# Reshaping a minibinder for a Myb-like domain-containing protein

The starting design is a 64-residue minibinder whose three helices lie against a Myb-like domain-containing protein from Bacillaceae.

Target sequence: MNAPKTKWSLEDENTLIELVEKYESKGKSKQEAFEMVANIINRTKTACASRYRKLSKDQFKEINKPKEVTKLNNPINPPSMNIEMAIQFLMNFEQKHKASEENRQLKERVVKLKIENENLNKKIVNLKTLIQKKQNVLINLTE

Starting design: SPSDRVESFAEILIDLLIENKDTLSEETISFIIRTVVAMAISAGMSDEQAEDIREALIDAVENN

Binder helices 1 and 3 bring acidic side chains to a polar, basic stretch of the target running from Arg43 to Arg53. Helices 1 and 2 hold a largely hydrophobic stretch, from target Met81 to Phe93. All structures here are predicted, and each outcome comes from comparing computed assessments of the interface, with nothing measured.

## Trial 1

What happens when p.Glu7Tyr in helix 1 joins p.Asp52Glu and p.Asp59Asn in helix 3? Predicted affinity is much lower than for the starting design. Binder Glu7 originally hydrogen-bonds to target Lys45 and Thr46, and binder Asp52 holds target Arg43 and Thr44. None of the replacements keeps a stable contact, and the binder shifts. Losing both polar anchors is a likely cause.

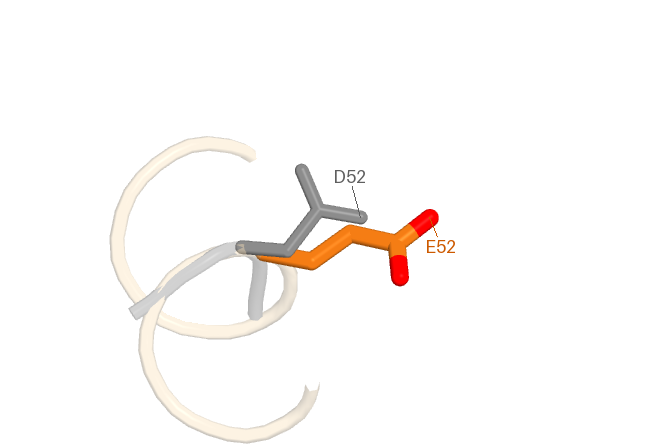
The p.Asp52Glu site, with the old binder laid onto the new pose, shows the old side chain gray and the new orange; target residues, blue elsewhere, are too distant to draw. Here and below, any dashes link polar atoms that lie close in one sampled model; the discussion ignores those that don't recur across predictions.

## Trial 2

How does a charge reversal in helix 3, p.Glu55Lys, fare? Predicted binding is reduced. The glutamate rests against target Thr6, whereas lysine finds no lasting partner, and nearby binder Asp52 loses its salt bridge to target Arg43. Positive charge may be unwelcome beside this basic surface.

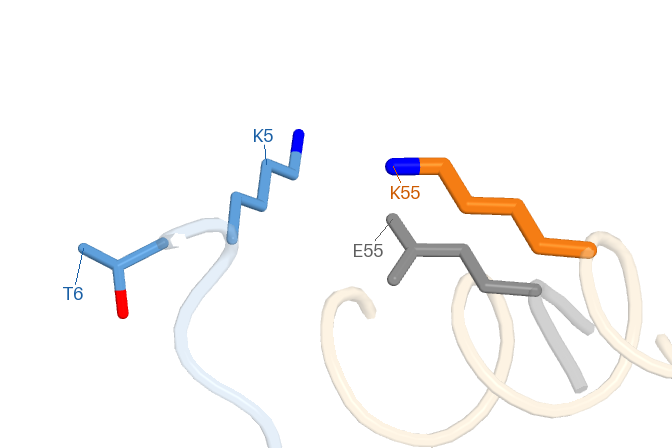
The p.Glu55Lys change beside target Lys5 and Thr6.

## Trial 3

What does shortening an acid in helix 1, p.Glu7Asp, do? Predicted affinity is higher, and this becomes the running best. Aspartate keeps the hydrogen bonds to target Lys45 and Thr46, adds one from its own backbone to Thr46, and meets target Thr44. Binder Ser8 also bonds to target Lys45. The shorter side chain plausibly lets the helix settle closer.

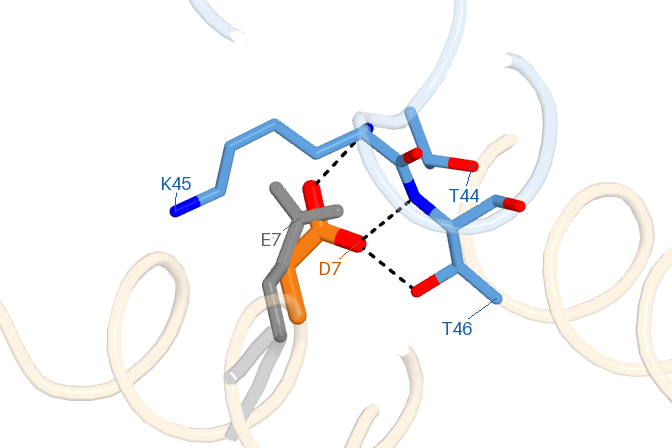
The p.Glu7Asp change with target Thr44, Lys45 and Thr46.

## Trial 4

What follows from adding an acid to helix 1 with p.Leu13Glu? Predicted binding is sharply reduced. Leucine only grazes target Ala86, and glutamate grazes Ala86 and Leu90, so direct contact explains little. The likely cost is placing a charge, which prefers water, among hydrophobic neighbours.

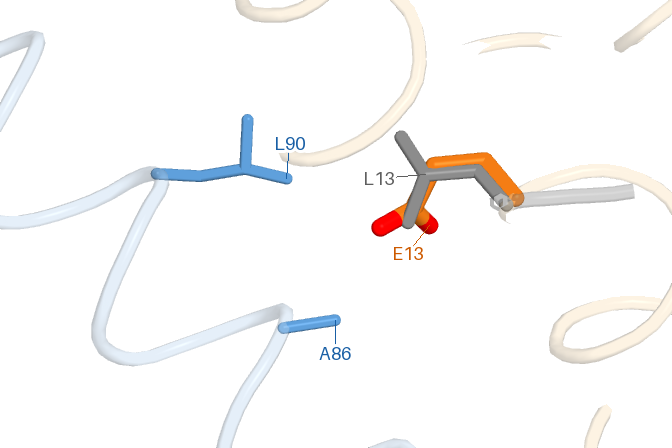
The p.Leu13Glu change near target Ala86 and Leu90.

## Trial 5

How does an aromatic ring at the end of helix 1, p.Asn20Tyr, compare? It gives lower predicted affinity. Both side chains lie against target Ile83, so that contact offers no explanation. Elsewhere, binder Asp4 loses its salt bridge to target Lys45, though other contacts form.

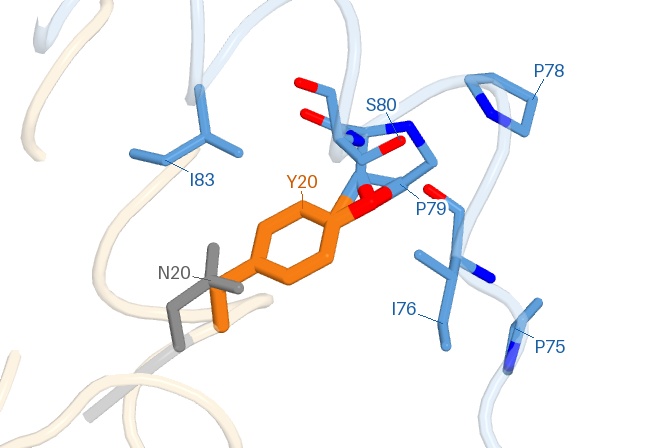
The p.Asn20Tyr change with target residues including Pro78, Pro79, Ser80 and Ile83.

## Trial 6

What if helix 1 takes p.Phe9Ala, p.Glu11Asp and p.Asp15Leu together? Predicted affinity is far lower. Binder Phe9 nestles among target Met81, Ala86, Phe89 and Leu90, and alanine holds none of them. Position 11 loses its hydrogen bond to target Gln31, and position 15 its salt bridge to target Arg53. Any of these losses could contribute.

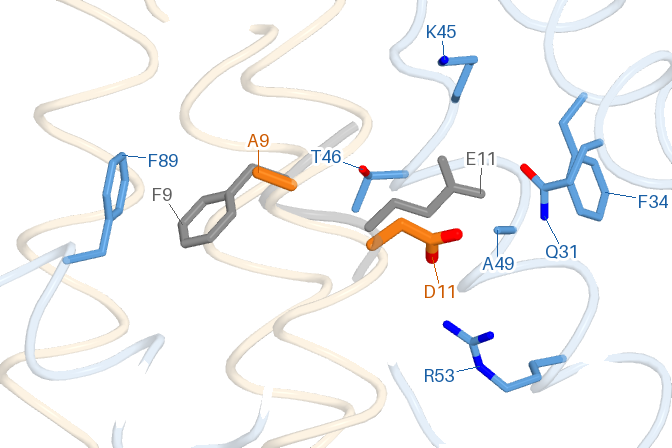
The p.Glu11Asp and p.Phe9Ala changes with target residues including Gln31, Thr46, Ala49 and Phe89.

## Trial 7

And p.Glu11Leu alone, in the same helix? Predicted binding is essentially unchanged, and the change is not kept. Glutamate's hydrogen bond to target Gln31 gives way to leucine lying against target Lys45 and Thr46. That bond appears dispensable, at least when nonpolar contact replaces it.

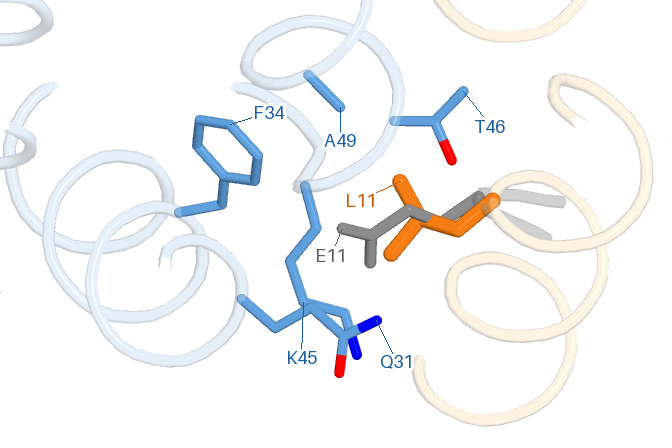
The p.Glu11Leu change among target Gln31, Phe34, Lys45, Thr46 and Ala49.

## Trial 8

Where do p.Val36Pro in helix 2 and p.Glu48Ser and p.Ala56Glu in helix 3 lead? To greatly reduced predicted binding. Proline retains valine's contact with target Leu90, position 48 loses a faint touch on target Lys5, and position 56 loses its backbone hydrogen bond to target Ser50. Proline may also strain its helix, but the effects cannot be separated.

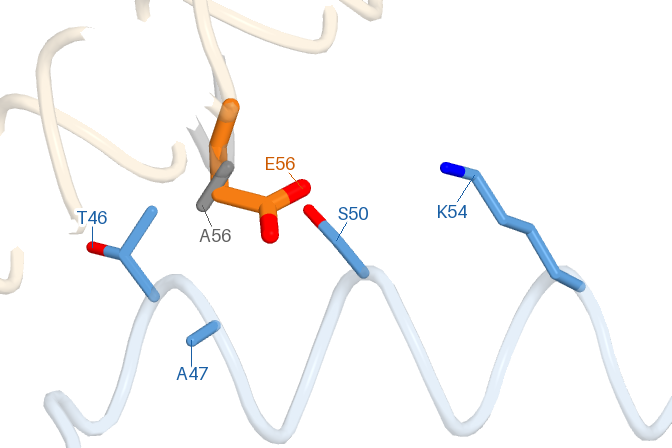
The p.Ala56Glu change facing target Thr46, Ala47, Ser50 and Lys54.

## Trial 9

What does lengthening an acid in helix 1, p.Asp15Glu, do? Predicted affinity is lower. Aspartate forms a salt bridge with target Arg53, while glutamate makes no persistent contact. Since the charge is identical, the pairing seems to depend on reach and geometry.

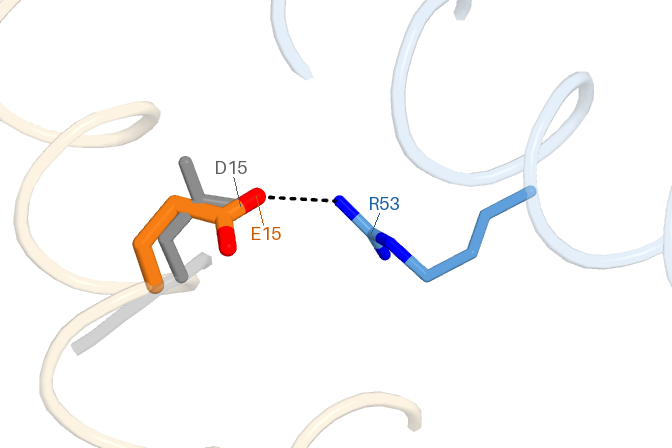
The p.Asp15Glu change beside target Arg53.

## Trial 10

How does the design respond to p.Ile53Thr in helix 3? Its predicted binding is reduced. Isoleucine leans on target Thr44 and Thr46, but the smaller, more polar replacement only brushes Thr44. Threonines carry methyl groups, so even this polar patch may reward a hydrophobic partner.

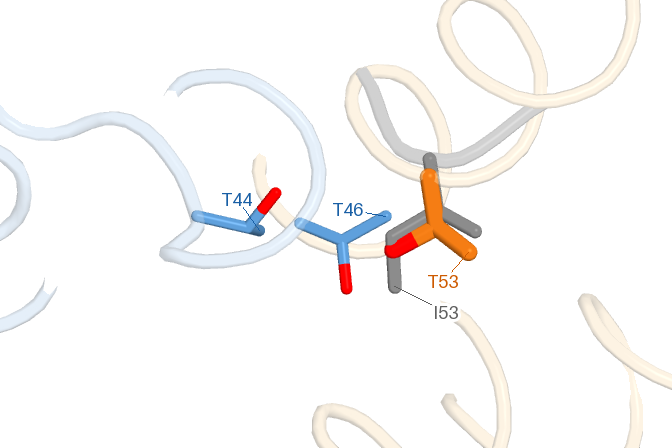
The p.Ile53Thr change with target Thr44 and Thr46.

## Trial 11

What comes of p.Ile14Tyr and p.Leu16Asp in helix 1, with p.Asn63Glu in helix 3? Predicted binding stays about the same, and the running best stands. Tyrosine trades isoleucine's contact with target Thr46 for Arg53, while aspartate largely gives up leucine's hold on target Met81, Asn82 and Ile83. Binder Glu63 replaces binder Asp15 as the salt-bridge partner of target Arg53. Gains and losses may cancel.

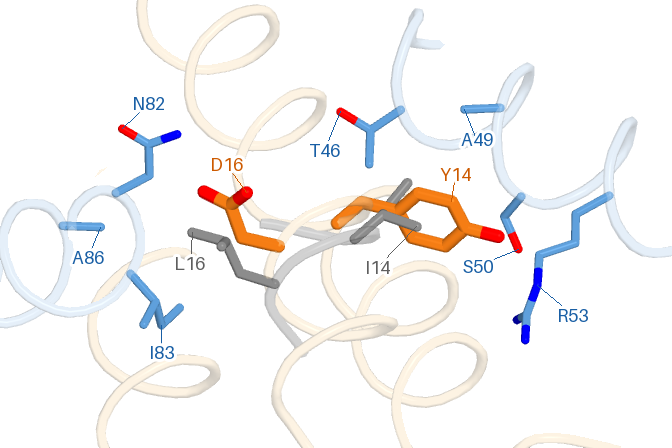
The p.Ile14Tyr and p.Leu16Asp changes with target residues including Ala49, Ser50, Arg53, Asn82 and Ile83.

## Trial 12

What about p.Phe9Tyr and p.Leu16Ile in helix 1, plus p.Glu48Arg in helix 3? Predicted affinity ends up much lower. Tyrosine keeps most of phenylalanine's contacts and hydrogen-bonds to the backbone of target Ala86, and isoleucine keeps leucine's partners. The new arginine, however, sits near target Arg43. Charge repulsion or a hydroxyl in a hydrophobic site could be responsible.

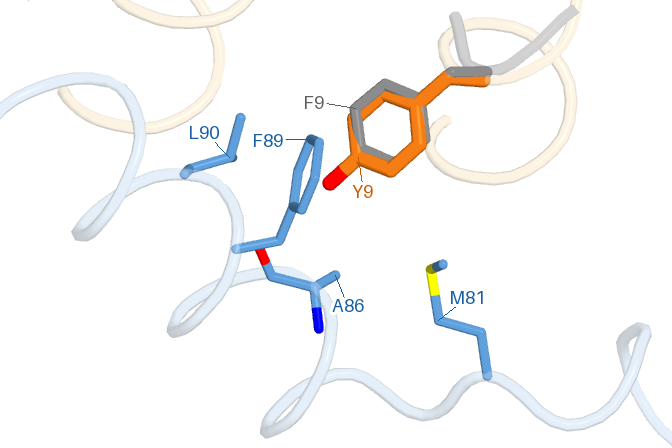
The p.Phe9Tyr change among target Met81, Ala86, Phe89 and Leu90.

## Trial 13

How do p.Arg5Glu, p.Phe9Leu and p.Ala10Leu, all in helix 1, play out? They leave predicted binding strongly reduced. Of phenylalanine's partners, binder Leu9 retains only target Phe89. Binder Leu10 merely skims target Thr46, where alanine fits closely, suggesting little room for bulk. Position 5 has no regular target contact in either form, and no change is isolated.

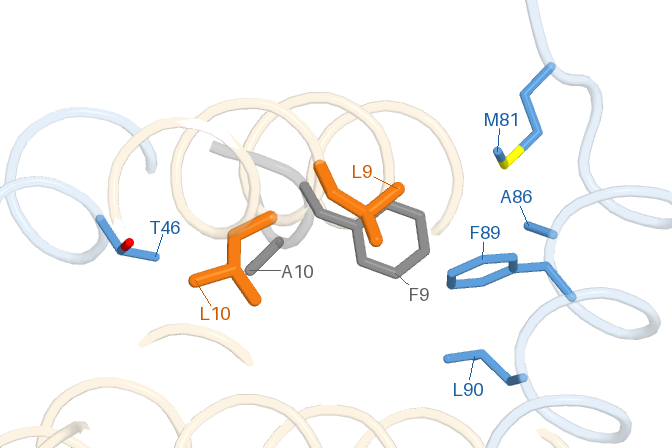
The p.Phe9Leu and p.Ala10Leu changes with target Thr46, Met81, Ala86, Phe89 and Leu90.

## Trial 14

What results from p.Glu11Lys and p.Asn20Tyr in helix 1, with p.Met45Trp in a loop? Far lower predicted affinity. Lysine still hydrogen-bonds to target Gln31, tyrosine still meets target Ile83, and tryptophan sits more fully against target Thr44, which binder Asp7 no longer leans on. The tyrosine is unfavorable alone in trial 5, but these contacts do not readily explain the larger drop.

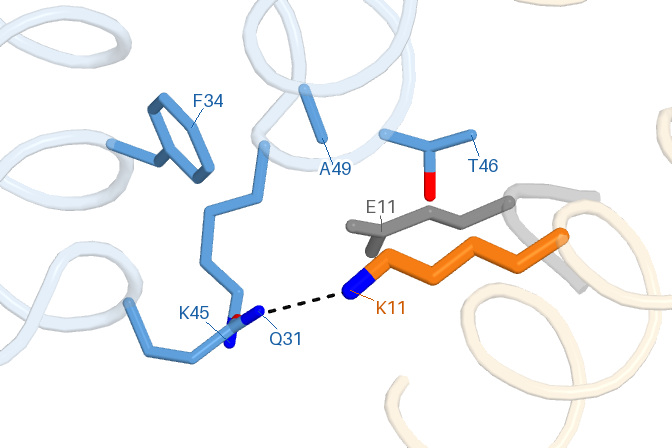
The p.Glu11Lys change among target Gln31, Phe34, Lys45, Thr46 and Ala49.

## Trial 15

What happens with p.Phe31Trp in helix 2, alongside p.Glu48Tyr and p.Glu55Asp in helix 3? Predicted binding is improved, and all three changes enter the running best. Tryptophan keeps phenylalanine's contacts with target Leu90, Met91 and Glu94, reaches Ile87, and hydrogen-bonds to Glu94. Binder Tyr48 only brushes target Asn42 and Arg43, and binder Asp55 preserves a hydrogen bond to target Thr6. Tryptophan's broader ring and NH donor offer a plausible explanation, though it is never tested alone.

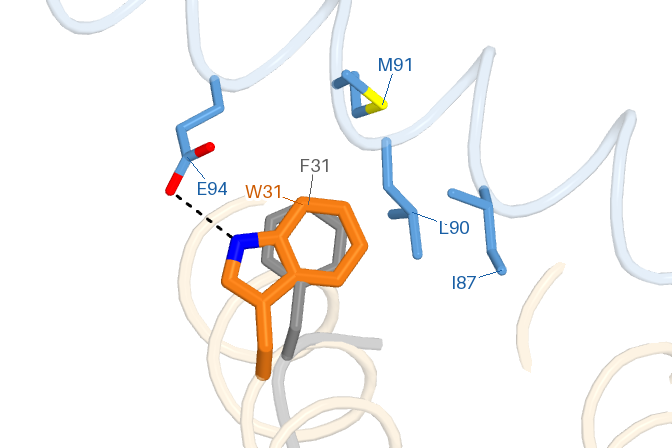
The p.Phe31Trp change with target Ile87, Leu90, Met91 and Glu94.

## Trial 16

What is the effect of p.Leu13Ala in helix 1? Predicted affinity is lower than for the new running best. Leucine's light touch on target Ala86 disappears, and binder Ile32 loses target Ile87. Together with trial 4, this suggests that hydrophobic bulk here supports the surrounding interface.

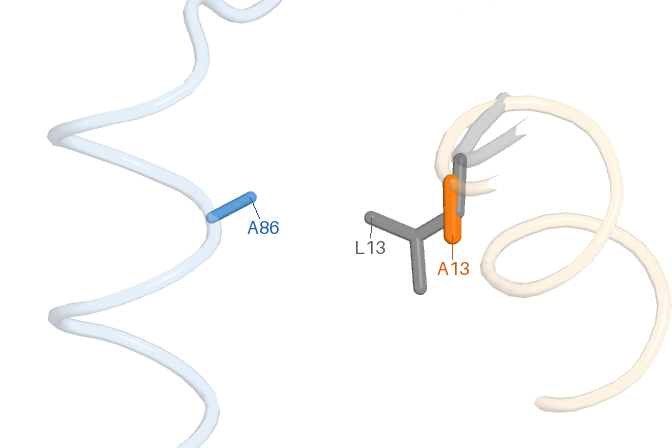
The p.Leu13Ala change near target Ala86.

## Trial 17

How does a long, charged side chain in helix 2, p.Ala38Lys, fare? Predicted binding is practically unchanged, so alanine stays. Lysine lies along target Phe93, which alanine hardly reaches, but the added contact brings no evident benefit.

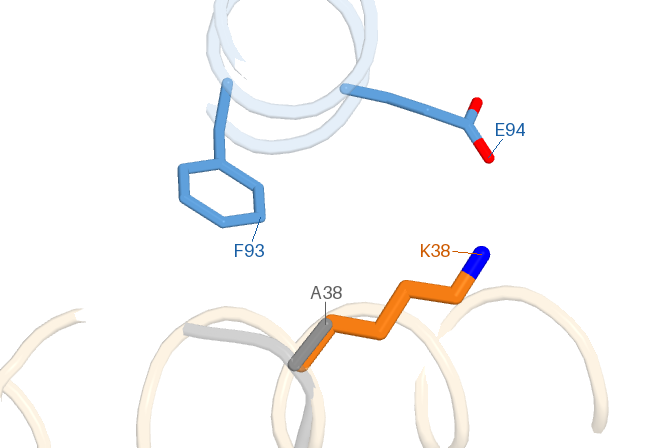
The p.Ala38Lys change beside target Phe93 and Glu94.

## Trial 18

And p.Asn63Met, at the end of helix 3? It leaves predicted affinity much the same and is not carried forward. Methionine adds contact with target Lys54, while the hydrogen bond to target Lys57 persists, presumably because it uses the binder's backbone.

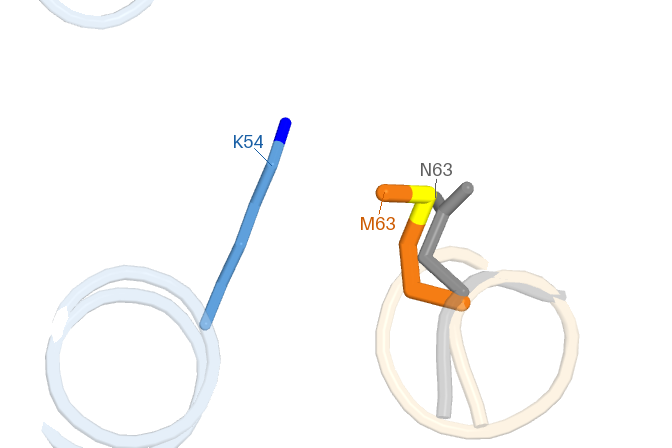
The p.Asn63Met change beside target Lys54.

## Trial 19

What does an acid in helix 1, p.Ile12Asp, do? Predicted binding is about level, and the running best keeps isoleucine. Either residue only grazes target Met81. Unlike its neighbour Leu13, this binder position appears to tolerate charge.

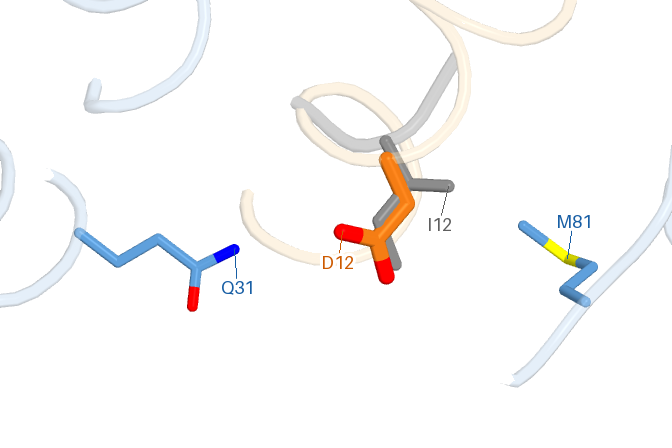
The p.Ile12Asp change with target Gln31 and Met81.

## The final design and what the target wants

The overall best is the design from trial 15, carrying p.Glu7Asp, p.Phe31Trp, p.Glu48Tyr and p.Glu55Asp. Its modelled interface is confident, and its predicted affinity is much higher than at the start.

Final sequence: SPSDRVDSFAEILIDLLIENKDTLSEETISWIIRTVVAMAISAGMSDYQAEDIRDALIDAVENN

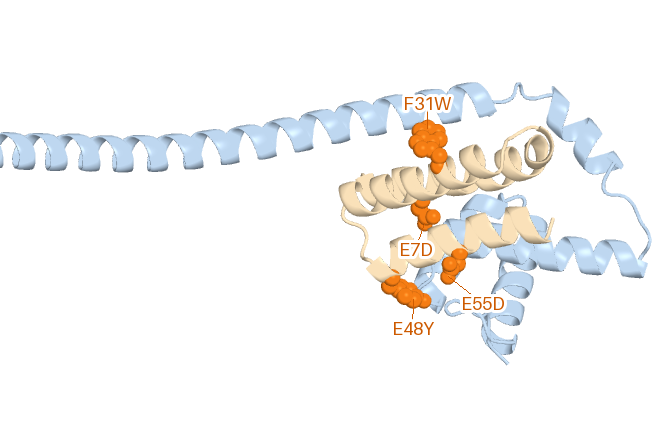
The whole final complex, with the target pale blue, the binder pale orange and side chains that differ from the start as orange spheres.

Against the target's basic stretch, the predictions favor short, well-placed acids: binder Asp7 at target Lys45 and Thr46, binder Asp15 at target Arg53 and, less certainly, binder Asp52 at target Arg43 and Thr44. Nearby, the binder does best with hydrophobic Ile53, an acid at position 55 and probably a small residue at position 10.

Against the target's hydrophobic helix, they favor binder Leu13 and the aromatic rings of Phe9 and Trp31, although the evidence for both rings comes from combined changes. Binder positions 11, 12, 38 and 63 each accept a quite different residue with little predicted effect.

The predictions disfavor charging or shrinking binder Leu13, lengthening Asp15, and placing tyrosine at position 20, threonine at 53 or lysine at 55. More tentatively, they argue against replacing Phe9, putting proline inside helix 2, or bringing positive charge close to target Arg43.